The edge of a β-sheet poses a mixed chemical problem. Its backbone offers hydrogen bonds only to a partner in the proper register, while the side chains nearby call for nonpolar cover in some places and complementary charge in others. Here that surface belongs to an archaeal SHSP (small heat shock protein) domain-containing protein, and its partner is an 88-residue minibinder.

Target sequence: MAKTTKSELPEVLPEVCVNHDKEKYHIEIELPGVKKEDIDLEVGEDSLCIRAPREDAVYTACYSLAHSVDTGDVSARFDNGLLTVKAAFKHPIRVGVKIPIE

Starting binder sequence: GEVEIYVIDEDVKIPEEHKEEIERLFEEIKEVARKYGVTSVKVIIKKDKEIGFPFMIIIQRPPKDKEERDKLIKELKKLGEKILSLVQ

Here is the predicted structure of the unmutated complex.
Amino acid sequence: MAKTTKSELPEVLPEVCVNHDKEKYHIEIELPGVKKEDIDLEVGEDSLCIRAPREDAVYTACYSLAHSVDTGDVSARFDNGLLTVKAAFKHPIRVGVKIPIE
Amino acid sequence: GEVEIYVIDEDVKIPEEHKEEIERLFEEIKEVARKYGVTSVKVIIKKDKEIGFPFMIIIQRPPKDKEERDKLIKELKKLGEKILSLVQ
Repeated sequence: MAKTTKSELPEVLPEVCVNHDKEKYHIEIELPGVKKEDIDLEVGEDSLCIRAPREDAVYTACYSLAHSVDTGDVSARFDNGLLTVKAAFKHPIRVGVKIPIE
Repeated sequence: GEVEIYVIDEDVKIPEEHKEEIERLFEEIKEVARKYGVTSVKVIIKKDKEIGFPFMIIIQRPPKDKEERDKLIKELKKLGEKILSLVQ
């Protein structure tokens, strides 16, 4: 891919794995070739948006999330090309109780 | 180019009586995306027996304007919730 300017680099979708437990999302986004300082990560109540340039492409995506997020309880870690985001639910998921039959 | 992709987990079943409505909802998702200049959206619907991720809508090349992005995300979330209410 020929490079012209940063704003004209191809925009590509990163690989993502989304999991969660009762209290938070655990989201892993693969960003090979990206520097930590160049990652633009924004987490809203219903969304996660990422923009992360690399030498010859820009990773871009937004994710509409089923469970609302407490934006005051979000953490992110970037290591070895993997961005890991933990975003707490605004309302923890309640799990039904199995009733033993005697 | 333009790519319109949707994905439904193989454990998710579409009842025959809702198939046409779900197809209309996917078309509506495409129309909403086009309104905001987005040409590629992926819809992932999963069901978990206890704690799962019922749906996620992936927006490729989202609007750069934050207000437009937030509106698009909310409109798509509403449509995803409707689809989820119709699957098994």

All structures and binding outcomes here are computed, with no experiment behind them. The binder starts with its second strand paired against target C62 and S64, and its second helix facing target E42 and D46. Mutations are always in the binder, and each variant is compared with the parent sequence, the best design up to that point.

Q: Binder F55, in the second strand, rests on target A66. I73, in the second helix, packs against target D46, S47, C62 and S64 and has a backbone hydrogen bond to S64. Is it true, as a colleague thinks, that F55->Y/I73->V binds more poorly?

A: Yes, the prediction agrees. Y55 keeps the packing and adds a backbone hydrogen bond with target A66, but V73 retains only its packing on target S47 and S64. The shorter side chain may cover too little, though neither mutation is isolated.

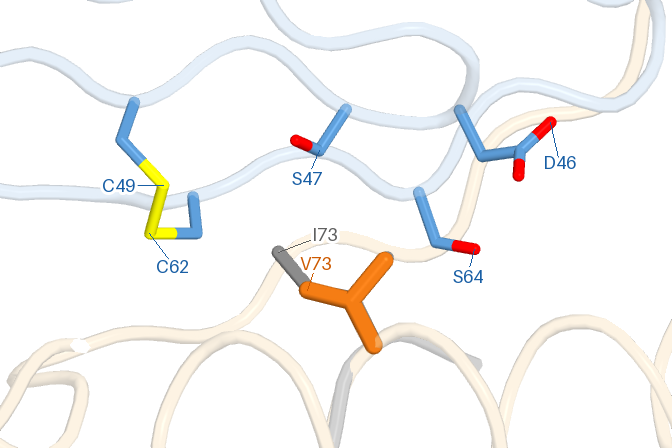
I73->V near target D46, S47, C62 and S64, with the old side chain gray, the new one orange and target residues blue. The close-ups each come from a single predicted structure, whose polar contacts are dashed; only those that persist from model to model count as bonds in the text.

Q: Does F55->L alone, replacing the ring that lies on target A66, hold the target more tightly?

A: Seemingly not; the predicted grip stays similar. L55 only grazes target S64 and A66, and binder M56 loses its packing on target Y63. A backbone hydrogen bond gained between binder I57 and target S64 may compensate.

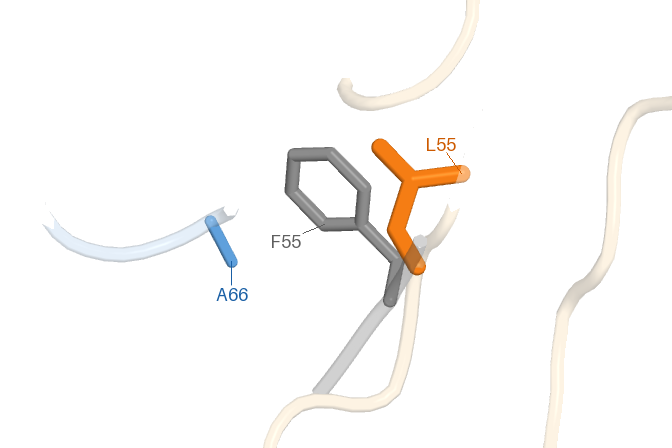
F55->L beside target A66.

Q: The next strand residue, binder M56, packs on target V18 and Y63. Is M56->L worse at binding than the parent sequence?

A: No, it is predicted to be better, and it joins the parent sequence. L56 touches the same residues, so the contacts alone do not explain the gain. Leucine is less flexible than methionine and may settle into this nonpolar patch at lower cost.

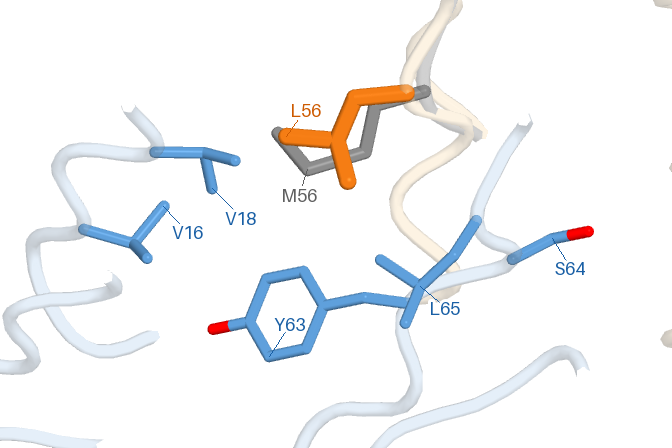
M56->L among target V16, V18, Y63 and L65.

Q: With L56 in place, binder F55 both packs on target A66 and pairs with its backbone. What is the verdict on F55->L in this setting?

A: Strongly detrimental, by prediction. L55 keeps the hydrogen bond but loses the packing, and binder P62 and K77 lose contacts with target T60 and L65, respectively. The ring seems to matter more beside L56: a mutation tolerated in one background can be costly in another.

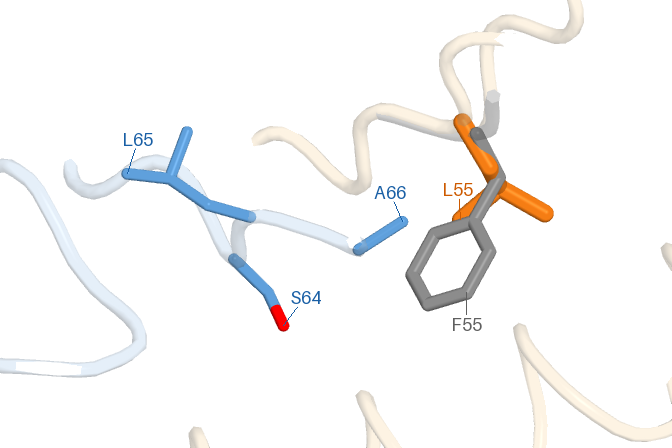
F55->L near target S64, L65 and A66.

Q: Binder I58, in the same strand, lies against target L13 and Y63. A colleague expects I58->L to bind more poorly. Is that so?

A: Yes, the predicted loss is large. L58 has the same partners, leaving no obvious explanation in the contacts. Isoleucine's branch near the backbone favors strands, and its exact shape may suit this spot.

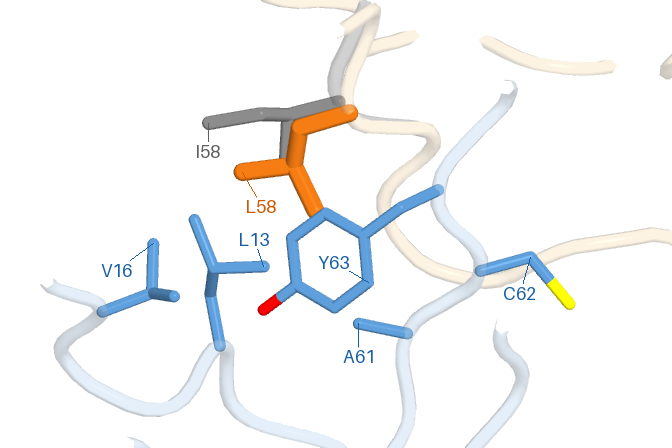
I58->L near target L13, V16 and Y63.

Q: Binder P54, early in that strand, only brushes target A66 and H67. Does P54->D hold on more tightly?

A: Seemingly yes; predicted binding improves, and the parent sequence takes up D54. The aspartate lightly touches target H20, Y25, A66 and H67, while binder F55 gains packing on target L65 and binder K46 a hydrogen bond to target V18. Removing proline may relax the strand, and a carboxylate plausibly suits the nearby histidines.

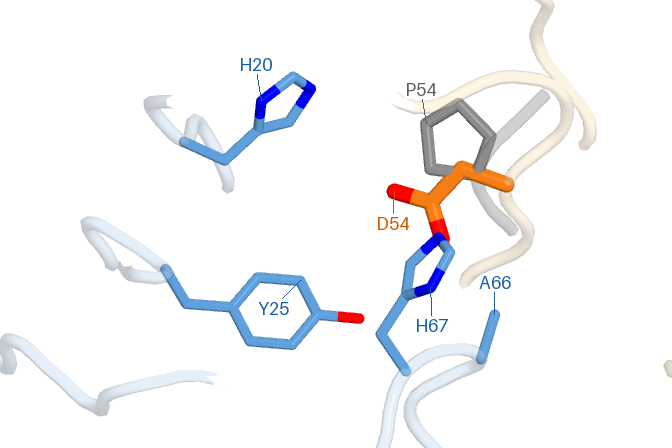
P54->D near target H20, Y25, A66 and H67.

Q: Binder Q60, in the loop after the strand, packs on target L13, and K66 in the second helix forms a salt bridge with target E42. Is Q60->I/K66->Y worse at binding?

A: Yes, it is predicted to be worse. The binder shifts position, I60 packs and pairs with target C62, and Y66 finds no lasting partner. The lost salt bridge is a plausible cause, but the shift and the paired mutations prevent a firm assignment.

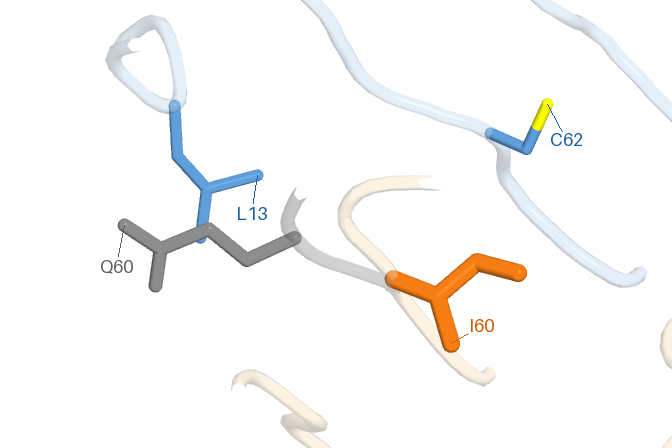
Q60->I near target L13 and C62.

Q: Binder I57 pairs backbone to backbone with target S64. What is the verdict on I57->R?

A: Highly detrimental in the model. R57 keeps the pairing and adds packing and a hydrogen bond with target S64, yet binder F55 comes off target L65 and A66. The long, charged side chain may disturb its neighbor's packing, outweighing its own new contacts.

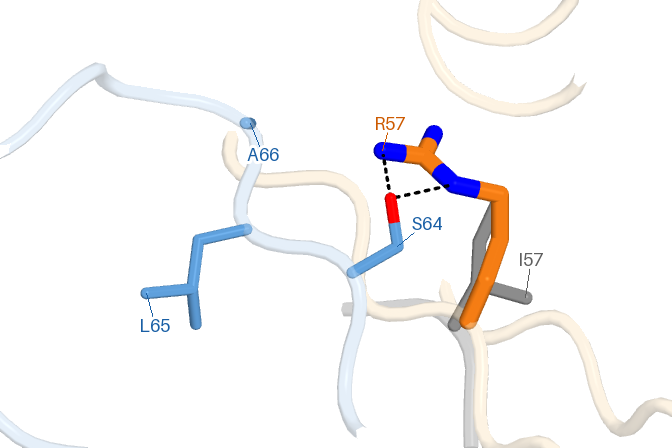
I57->R near target S64, L65 and A66.

Q: Binder I58 packs on target L13 and Y63, whereas L84 in the second helix has no lasting target contact. Would you share a colleague's view that I58->F/L84->F binds more poorly?

A: Yes, predicted binding is far poorer. No reliable bound arrangement emerges, so there are no new contacts to interpret. A strict shape requirement at position 58 would fit both this and I58->L, but F84 could also disrupt the binder's fold.

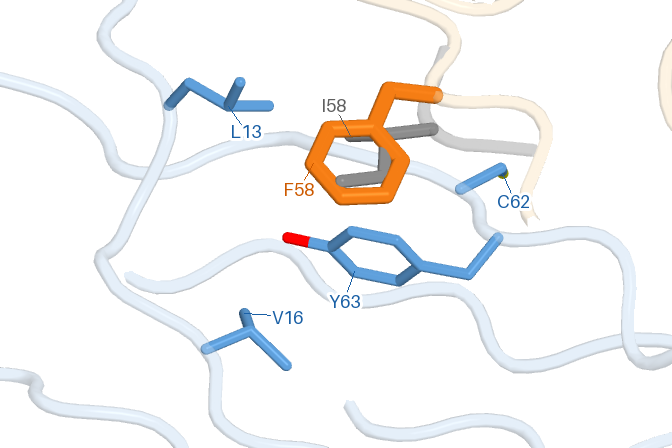
I58->F near target L13, V16, C62 and Y63.

Q: Binder V41, in the first strand, makes no sustained contact with the target. Does V41->I tighten the hold?

A: Seemingly not; the computed grip is much the same, and V41 stays. I41 also remains clear of the target. Binder I57 gains packing on target S64, apparently to little effect.

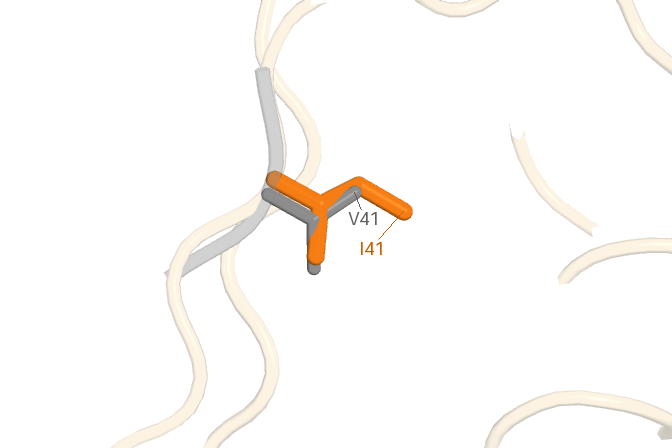
V41->I, with no target residue close enough to be drawn.

Q: Binder K46, in the first strand, hydrogen-bonds to the backbone of target V18, and I51 in the second packs on target H20, H67 and I93. Is K46->E/I51->Y worse than the parent sequence?

A: No, it is predicted to be better, and both mutations are carried forward. E46 has no lasting target contact, while Y51 spreads over target H20, D21, K22 and I93. Binder D54 now hydrogen-bonds to target H20, as binder D48 lets go of it. A broad ring with a polar tip may suit this partly charged surface, although the gain cannot be assigned to either mutation.

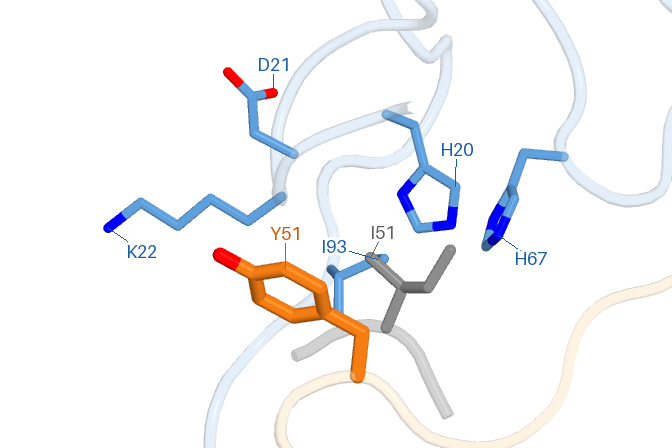
I51->Y near target H20, D21, K22, H67 and I93.

Q: Binder I73 again packs on target D46, S47, C62 and S64, with a backbone hydrogen bond to S64. What is the verdict on I73->H?

A: Detrimental, as modelled. H73 hydrogen-bonds to target S64 and packs there and on S47, but leaves target D46 and C62. Valine gave up the same packing, which suggests that isoleucine fills this space particularly well.

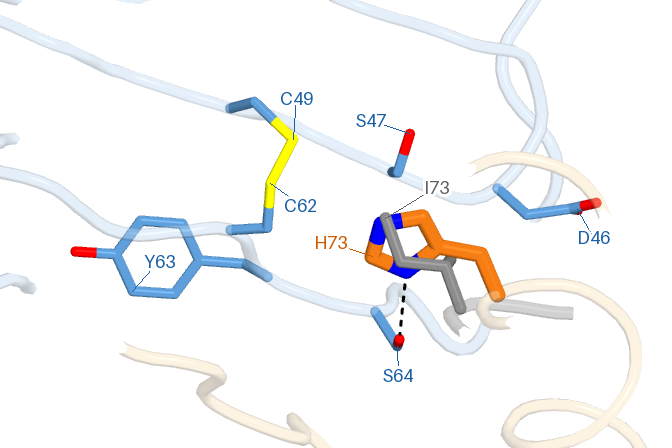
I73->H near target D46, S47, C62 and S64.

Q: Binder F55 covers target L65 and A66, and I59, further along the strand, packs and pairs with target C62. Is a colleague's hunch that F55->M/I59->V binds more poorly borne out?

A: Yes, predicted binding weakens. V59 keeps its contacts, but M55 only skims target S64, L65 and A66, and binder I73 loses several interactions. Losing the ring is the likelier cause, though this variant cannot establish that.

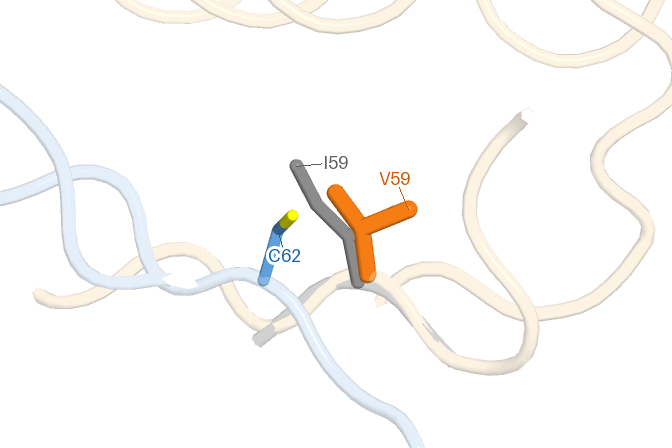
I59->V beside target C62.

Q: Binder E50 sits in a loop and now has no persistent target contact. Does the charge reversal E50->K give a tighter hold?

A: Seemingly not; the predicted grip is similar, so E50 remains. K50 finds no regular partner either, which probably explains why charge matters little here.

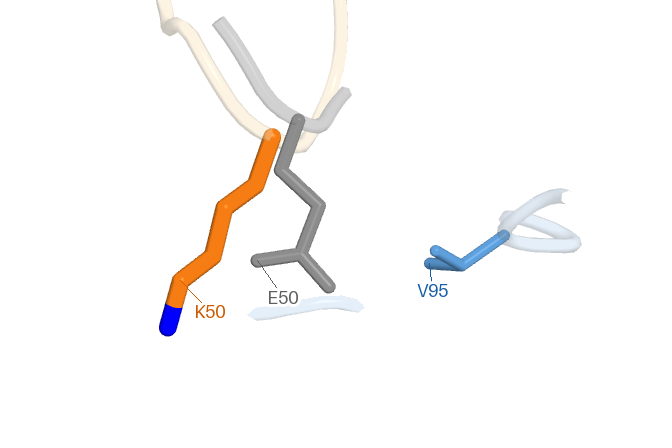
E50->K near target V95.

Q: Binder R69, in the second helix, forms a salt bridge with target E42 and packs on target C62. Is R69->Y worse at binding?

A: Yes, the model finds it worse. Y69 packs on target S47, C49 and C62 and hydrogen-bonds to S47, but the salt bridge is gone, and binder I58 loses target L13. The added packing apparently cannot replace a positive charge opposite the glutamate.

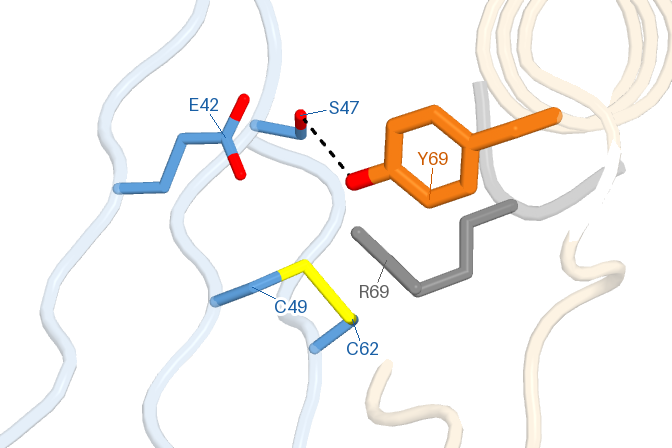
R69->Y near target E42, S47, C49 and C62.

Q: Binder P62, in the loop between strand and helix, nestles against target T60, A61 and C62. What is the verdict on P62->L?

A: Severely detrimental, by prediction. L62 packs on target C49 and C62 instead, while binder I58 and R61 lose their packing on target L13 and E11, respectively. Proline's compact, rigid ring may position this whole stretch.

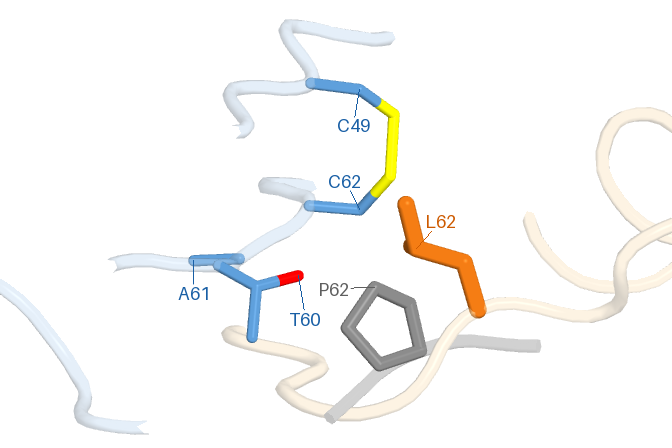
P62->L near target C49, T60, A61 and C62.

Q: Binder K77, in the second helix, packs and forms a salt bridge with target D46. It also hydrogen-bonds to target S68 and the backbone of target L65 and A66. Does K77->E bind more poorly, as a colleague suspects?

A: Yes, that is the prediction. E77 still touches target D46, but now sets one negative charge against another, and the hydrogen bonds disappear. Repulsion and the loss of lysine's hydrogen-bond donor probably both contribute.

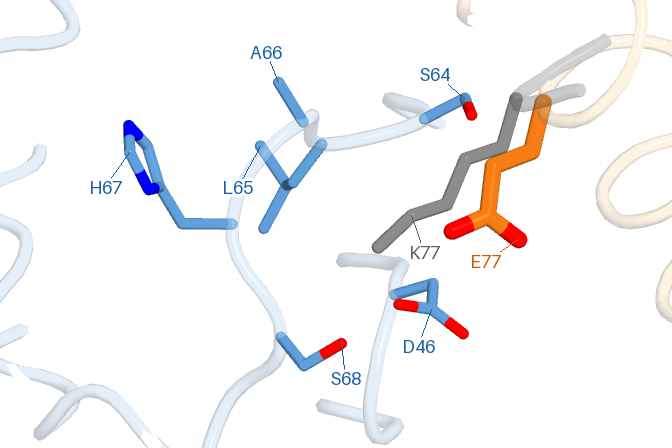
K77->E near target D46, L65, A66 and S68.

Q: Does I59->V by itself, trimming the residue that packs and pairs with target C62, hold the target more tightly?

A: Seemingly not; predicted binding is comparable, and I59 is retained. V59 preserves both interactions, probably because valine is also a branched, strand-favoring residue. This tolerance points to F55->M as the main liability in F55->M/I59->V.

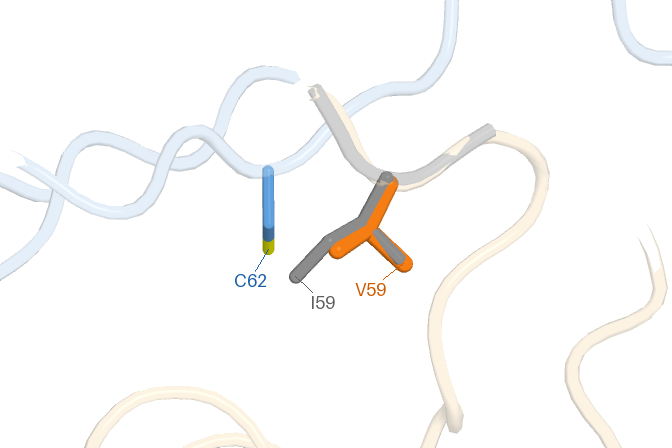
I59->V next to target C62.

The best design overall carries K46->E/I51->Y/P54->D/M56->L. It is predicted to bind far better than the starting design, and its modelled interface is a confident one.

Final binder sequence: GEVEIYVIDEDVKIPEEHKEEIERLFEEIKEVARKYGVTSVKVIIEKDKEYGFDFLIIIQRPPKDKEERDKLIKELKKLGEKILSLVQ

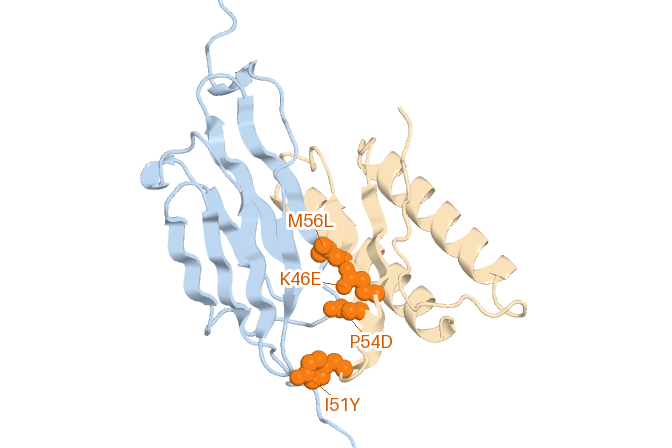
The whole final complex, with the target pale blue, the binder pale orange and side chains that differ from the start shown as orange spheres.

For this target, the predictions favor a binder strand that pairs through positions 57 and 59 with target S64 and C62, flanked by closely fitted nonpolar side chains. These are phenylalanine at 55 over target L65 and A66, leucine at 56 on target V18 and Y63, and isoleucine at 58 on target L13 and Y63. Position 57 prefers isoleucine to arginine, while 59 accepts isoleucine or valine. Near target H20, aspartate at 54 is favored, as is tyrosine at 51, tested only together with glutamate at 46.

Beyond the strand, the predictions favor proline at binder position 62, isoleucine at 73 and positive charges facing the target's acids: R69 and probably K66 toward target E42, and K77 toward target D46. They argue against removing those charges, reshaping position 58 or giving up the ring at 55 once L56 is present. New contacts are no guarantee of a predicted gain when they displace existing ones, and the mutations tried away from the interface, at binder positions 41 and 50, make little difference.